Q: What surface of the target does this binder cover?

A: A helical face of a four helix bundle protein from Bacteroidota, where aliphatic and aromatic side chains lie beside several acidic ones. The structures and outcomes here are all computed predictions, with nothing measured in a lab.

Q: The target sequence is: MASCRDLKKDINFLANQMIVECFSYMEYSPISNYENVLDILHDVEQLRINLLFKVNNPPENGSIKKYYKDIITEMYDMNIKLLEELNGLSEN

The starting design, a 94-residue minibinder, is: SEEKQRRRQEARLKLIAYFKRFIKAAKEEGMSGEDEAFVFELISKTQKVFILLAAGDDEMEDVVEEIVEKLKKGAKKLVKNGSKLAKRLLKLLN

In silico complex, binder last:
């Protein structure tokens, strides 16, 4: 349940869902918003890369449980922030 | 493996970069109806590539090259129809 493999699966799942949301947004939006959507898509991919790096490179000392809990918190908080940014593009 | 994962990440970032450059060119040149159809096709094909990369397909380099070649082929067709945007895209892809 709390394995690194399971966390990596969650990181990838949320990133893939955000990618689908970004492309869906572009399909139904004017081209003027595409640059902003592509910036969000870049940030989604960068977040995935950063989180996977952290999962694979834990510190030698300190609380391993807190380290992985902080990764999980960042995963959810940052994905929610990116989704809110995407949805915010439609408020014009 | 870790190397395949890295290649997939690089392929996704490369495709995003190509798409961003294309959109920037489209905003600078303006878009015809043919240009809009090409952009729509590009979105659809790019989404398919991202889905394939997420599935962990072992042929990721070939998939990226295939998409780039399809973009070049589509752009060449639009250049024959007078598209300045497509001409700029061909320059960016090389």
């Amino acid at each position: 349940m709390a394995s690194c493999r399971d966390l990596k699966k969650d990181i990838n799942f949320l990133a893939n869902q955000m990618i689908v949301e970004c492309f869906s947004y572009m399909e139904y939006s004017p081209i003027s918003n595409y640059e902003n959507v592509l910036d969000i898509l870049h940030d989604v991919e960068q977040l995935r890369i950063n989180l996977l790096f952290k999962v694979n490179n834990p510190p030698e000392n300190g609380s391993i449980k807190k380290y992985y809990k902080d990764i999980i918190t960042e995963m959810y908080d940052m994905n929610i922030k990116l989704l809110e940014e995407l949805n915010g593009l439609s408020e014009n | 493996s870790e190397e395949k994962q890295r290649r997939r990440q690089e392929a996704r970032l490369k495709l995003i970069a190509y798409f961003k450059r294309f959109i920037k060119a489209a905003k600078e040149e303006g878009m015809s109806g043919e240009d809009e159809a090409f952009v729509f096709e590009l979105i659809s094909k790019t989404q398919k590539v991202f889905i394939l990369l997420a599935a962990g397909d072992d042929e990721m380099e070939d998939v990226v090259e295939e998409i780039v070649e399809k973009l070049k082929k589509g752009a060449k067709k639009l250049v024959k129809n007078g598209s300045k945007l497509a001409k700029r895209l061909l320059k960016l892809l090389n």

How do they meet?

A: The binder's first helix runs along target Glu35, Leu38, Asp39, Leu41, His42, Glu45 and Ile49. Its second helix covers target Ile19, Phe23 and Tyr34.

Q: Binder Arg88, in helix 4, has no stable contact with the target. Does Arg88Ala make a better or a worse binder?

A: Neither; it is predicted to stay comparable. Alanine makes no lasting contact either, which probably explains the indifference. The starting design remains the running best.

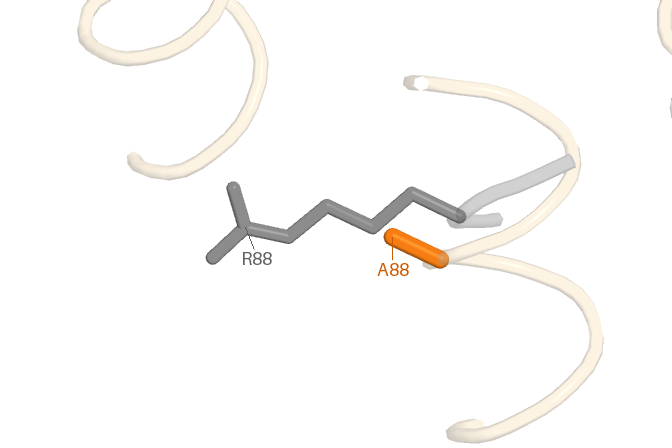
Arg88Ala, with the old side chain gray and the new one orange; target residues, blue in close-ups, are too distant to appear here. Only one of the repeated predictions is pictured each time, with dashes for its possible hydrogen bonds; the text goes by what most predictions agree on, which may be fewer bonds.

Q: Binder Arg12, in helix 1, forms a salt bridge with target Glu45 but lies near the like charge of target Arg48. How does predicted affinity change with Arg12Phe?

A: It holds steady. The phenylalanine rests against target Ile19 and Glu45, and binder Leu13 reaches target His42. New packing and relief from repulsion may just offset the lost salt bridge. The substitution is not kept.

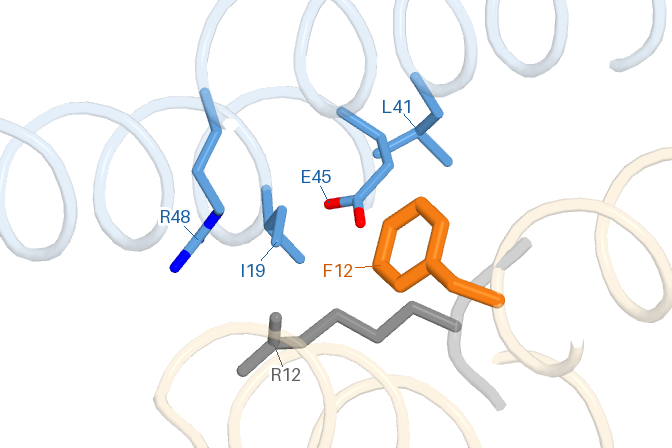
Arg12Phe, with target Ile19, Leu41, Glu45 and Arg48.

Q: Binder Gln5, in helix 1, grazes target Leu52, while Gln47, in helix 2, lies against target Phe23. Before I order Gln5Lys/Gln47Lys, does it hurt binding?

A: No, it is predicted to be essentially neutral. Lys5 has no stable target contact. Lys47 stays on Phe23 and adds a salt bridge to target Glu27, and binder Ile43 meets target Met26. The separate effects of the pair are unknown, and neither is carried forward.

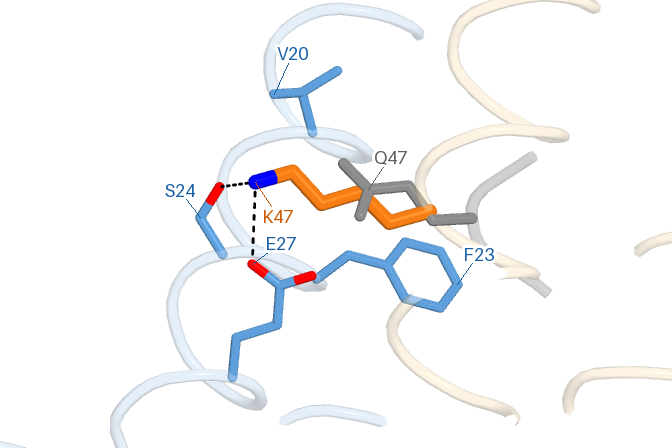
Gln47Lys, with target Val20, Phe23, Ser24 and Glu27.

Q: Binder Val39, in helix 2, just brushes target Tyr34. Is Val39Ser better, worse or the same as the running best?

A: Worse, by prediction. The binder can no longer be placed reliably on the target, so there are no new contacts to describe. A small polar serine may weaken the hydrophobic packing around helix 2. Valine stays.

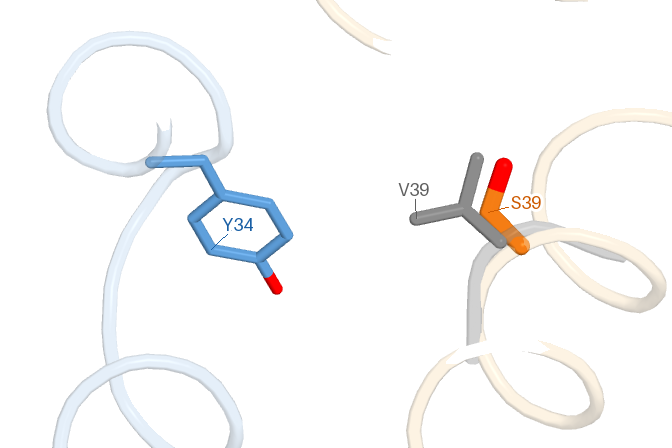
Val39Ser, with target Tyr34.

Q: Binder Lys24, in helix 1, makes marginal contact with target Glu35. Is the effect of Lys24Arg on affinity positive, negative or null?

A: Null, as modelled. Arginine forms a salt bridge with Glu35, but binder Lys27 already pairs with that carboxylate, so another partner may add little. The running best is unchanged.

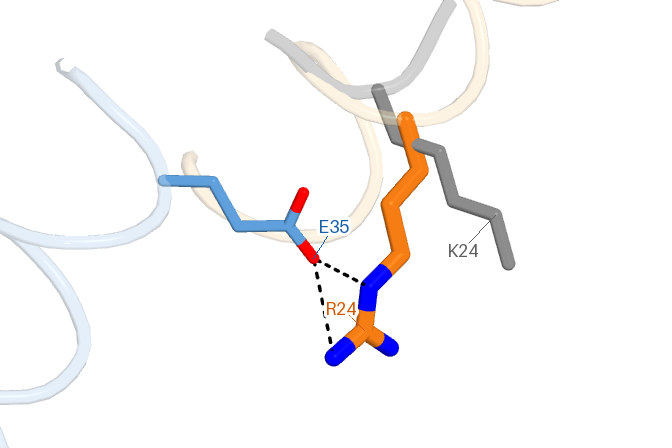
Lys24Arg, with target Glu35.

Q: Binder Thr46, in helix 2, touches target Phe23, and Asn81, in helix 3, has no lasting target contact. Does Thr46Leu/Asn81Lys give a better or a worse binder?

A: A better binder in the prediction, and both substitutions enter the running best. Leu46 also touches Phe23, while Lys81 stays off the interface. Leucine plausibly suits an aromatic neighbour better than polar threonine, and it favors a helix more, but neither substitution can be credited alone.

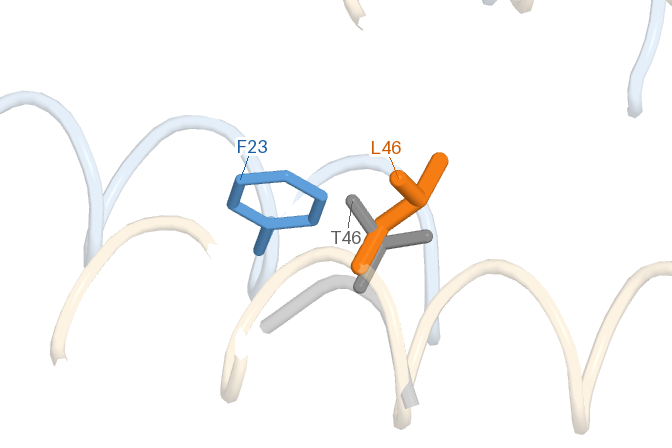
Thr46Leu, with target Phe23.

Q: Binder Arg21, in helix 1, makes no consistent contact with the target. Describe the change in predicted affinity from Arg21Ile.

A: It rises, and Ile21 is carried forward. Isoleucine does not engage the target either, but the interface shifts. Binder Leu13, Ile16 and Glu36 gain contacts with target His42, Leu38 and Ile31, respectively, while binder Phe19 eases off Leu38 and binder Ile23 off Ile31. The benefit seems indirect, perhaps through how the binder's helices settle together.

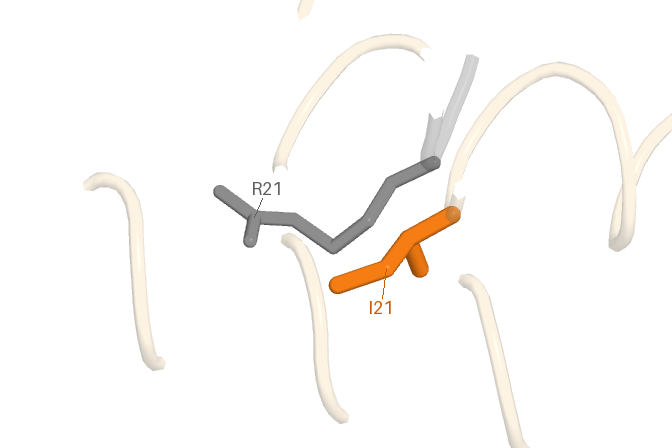
Arg21Ile, with no target residue near enough to be drawn.

Q: Binder Lys20, in helix 1, leans on target Leu38 and pairs with target Asp39. Before Lys20Arg goes on the order sheet, does it hurt binding?

A: No, the computed effect is essentially neutral. Arginine bridges to both target Glu35 and Asp39 but gives up Leu38, which binder Phe19 picks up. These changes may roughly balance, especially as exposed salt bridges compete with water. Lysine stays.

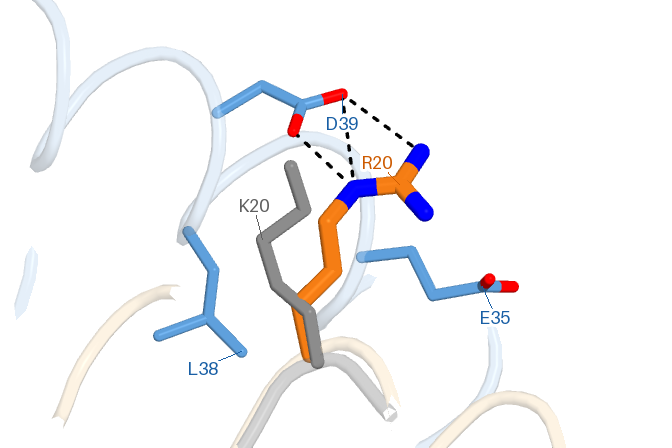
Lys20Arg, with target Glu35, Leu38 and Asp39.

Q: In the running best, binder Arg12 still pairs with target Glu45 close to target Arg48. Is Arg12Phe better, worse or the same in this background?

A: Far better, by prediction, and it becomes the running best. Phe12 again meets target Ile19 and Glu45, while binder Phe50 trades target Leu41 for Asn16. Hydrophobic packing in place of charge repulsion is a plausible benefit, but the same substitution is neutral in the starting design. Its value apparently depends on the substitutions adopted since, in a way its own contacts do not explain.

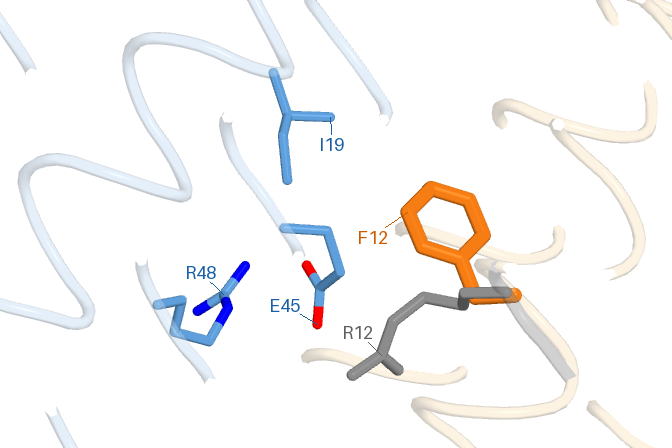
Arg12Phe, with target Ile19, Glu45 and Arg48.

Q: Binder Phe50, in helix 2, now sits against target Asn16, Ile19 and Phe23. Is the effect of Phe50Met positive, negative or null?

A: Negative for predicted affinity. Methionine keeps Ile19 and Phe23 but loses Asn16. Binder Gln9 gains a hydrogen bond to target Glu45 and binder Phe12 reaches target Leu41, without making up the difference. A broad, rigid ring probably fills this site better than a flexible chain, and Phe50 is retained.

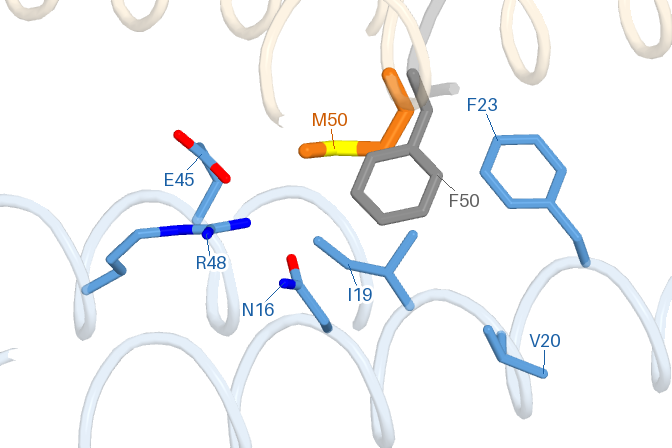
Phe50Met, with target Asn16, Ile19, Val20, Phe23, Glu45 and Arg48.

Q: Binder Val39 now nestles against target Ile31 and Tyr34. Does Val39Lys make the binder better or worse?

A: Far worse, according to the prediction. Lysine keeps only Ile31. Binder Ile16, Ile23 and Ile43 also lose contact with target Leu38, Tyr34 and Phe23, respectively. A long, charged side chain in this hydrophobic patch likely disturbs the seating of both helices. Valine stays.

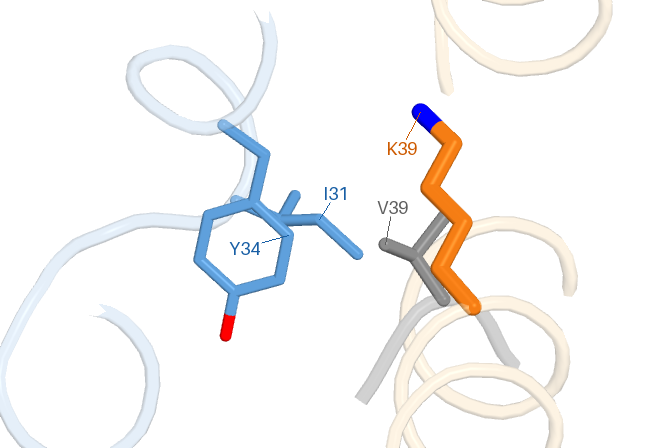
Val39Lys, with target Ile31 and Tyr34.

Q: Binder Gln47 still lies against target Phe23. What happens to predicted affinity with Gln47His?

A: It holds steady. Histidine keeps the Phe23 contact, and binder Lys27 gains a hydrogen bond to the backbone of target Ser32. Either polar side chain seems able to cover this part of the ring. The running best keeps glutamine.

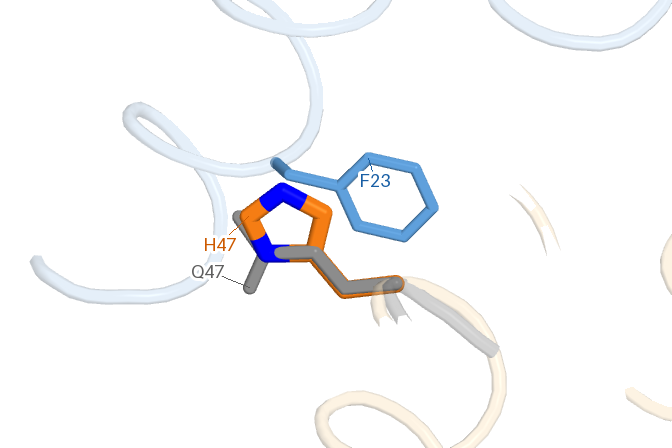
Gln47His, with target Phe23.

Q: Binder Leu46 also contacts target Phe23. Before I order Leu46Ile, does it hurt binding?

A: Yes, predicted binding suffers. Isoleucine still touches Phe23, but contacts along helix 1 rearrange: some form, while binder Ile16 loses target His42 and binder Ile23 loses target Glu35. Branching next to the backbone, which isoleucine shares with the original threonine, may fit this helical position less well. Leucine stays.

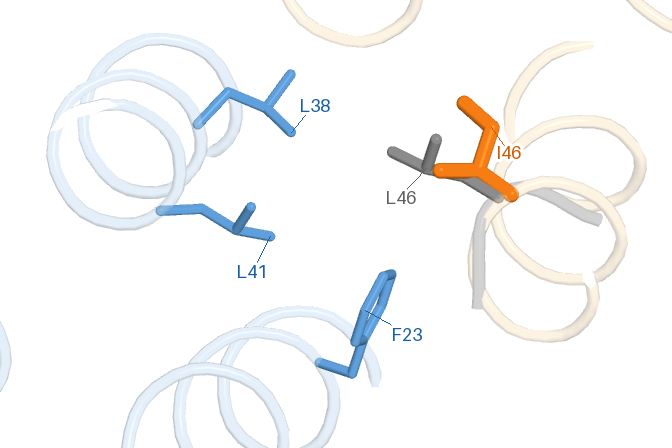
Leu46Ile, with target Phe23, Leu38 and Leu41.

Q: Binder Ile23, in helix 1, rests on target Tyr34 and Glu35, and binder Gln47 on target Phe23. Is Ile23Val/Gln47Phe better, worse or the same as the running best?

A: Worse, as modelled, and neither is kept. The shorter Val23 only skims target Ile31, Tyr34, Glu35 and Leu38. Phe47 holds on to target Phe23, but binder Ile43 loses it. Valine may leave a gap, or the new ring may crowd its neighbour; this design cannot separate the two.

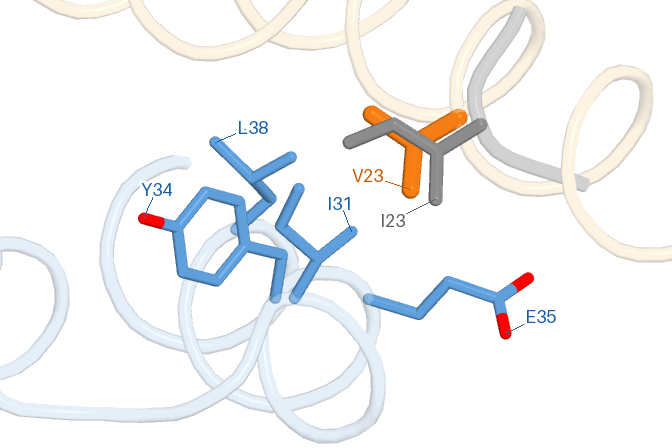
Ile23Val, with target Ile31, Tyr34, Glu35 and Leu38.

Q: Binder Phe19, in helix 1, now has only a glancing contact with target Leu38. Is the effect of Phe19Arg positive, negative or null?

A: Strongly negative for predicted affinity, and no dependable bound arrangement emerges. Since the phenylalanine touches so little of the target, it may mainly support the binder's own hydrophobic packing, where a charge would be costly. The substitution is dropped.

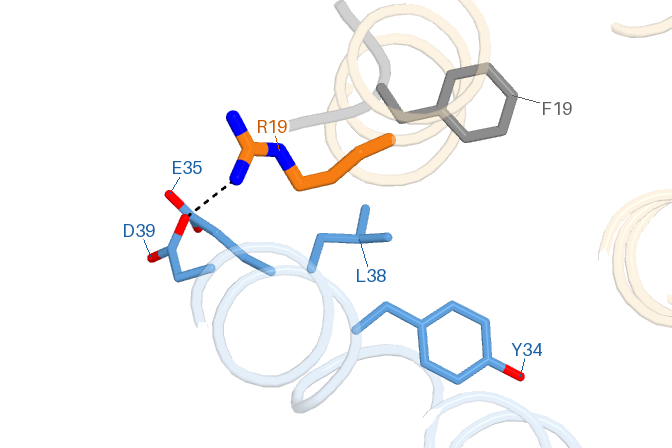
Phe19Arg, with target Tyr34, Glu35, Leu38 and Asp39.

Q: Starting from that same light contact with target Leu38, does Phe19Ile make a better or a worse binder?

A: A better one, by prediction, and it joins the running best. Isoleucine likewise only grazes Leu38. Binder Gln9 gains a hydrogen bond to target Glu45 and binder Lys27 one to the backbone of target Ser32, while binder Lys20 leaves Leu38. A smaller side chain that is still hydrophobic may let helix 1 settle more favorably.

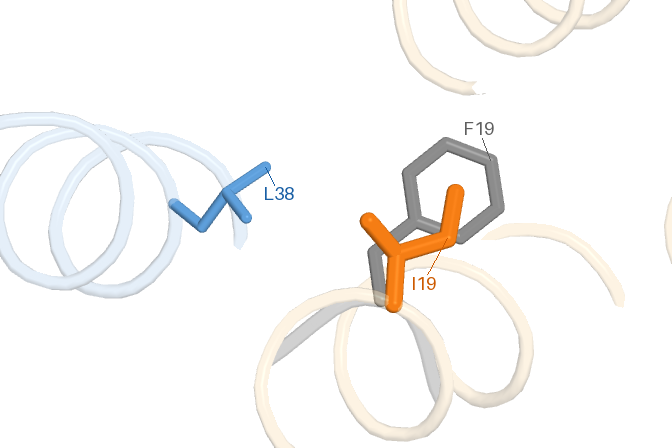
Phe19Ile, with target Leu38.

Q: Binder Lys24 still sits at the fringe of target Glu35. Describe the change in predicted affinity from Lys24Arg in this background.

A: It holds steady. The salt bridge to Glu35 forms again, and again seems to add little beside that of binder Lys27. Lysine stays.

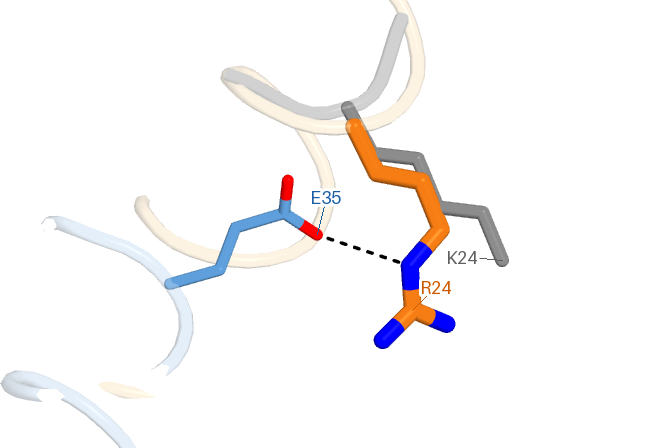
Lys24Arg, with target Glu35.

Q: Which design is best overall?

A: The one carrying Arg12Phe/Phe19Ile/Arg21Ile/Thr46Leu/Asn81Lys. It is predicted to bind far better than the start, with a confidently modelled interface. Its sequence is: SEEKQRRRQEAFLKLIAYIKIFIKAAKEEGMSGEDEAFVFELISKLQKVFILLAAGDDEMEDVVEEIVEKLKKGAKKLVKKGSKLAKRLLKLLN

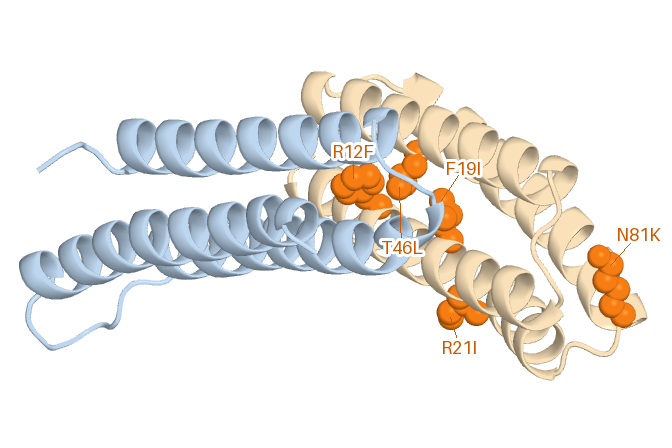
The whole final complex, with the target pale blue, the binder pale orange and the side chains that differ from the start as orange spheres.

Q: What does this target want from a binder?

A: The predictions favor two helices presenting well-fitted hydrophobic side chains. On binder helix 2, that means leucine at 46 and phenylalanine at 50 around target Phe23, alongside Ile43, with Val39 and Phe40 over target Ile31 and Tyr34. On helix 1, Leu13, Ile16 and Ile23 follow the target from Tyr34 to Ile49, and phenylalanine at 12 is favored near target Glu45 once Ile21, Leu46 and Lys81 are present. Isoleucine is also favored at binder positions 19 and 21, despite little or no direct contact.

Polar contacts border this patch: binder Lys20 and Lys27 pair with target Asp39 and Glu35, and binder Gln9 hydrogen bonds to target Glu45. Designs with extra salt bridges from binder positions 20, 24 or 47 show no predicted gain. The predictions argue against serine or lysine at 39, arginine at 19, and even the conservative choices of isoleucine at 46 or methionine at 50, so shape appears to matter along with hydrophobicity.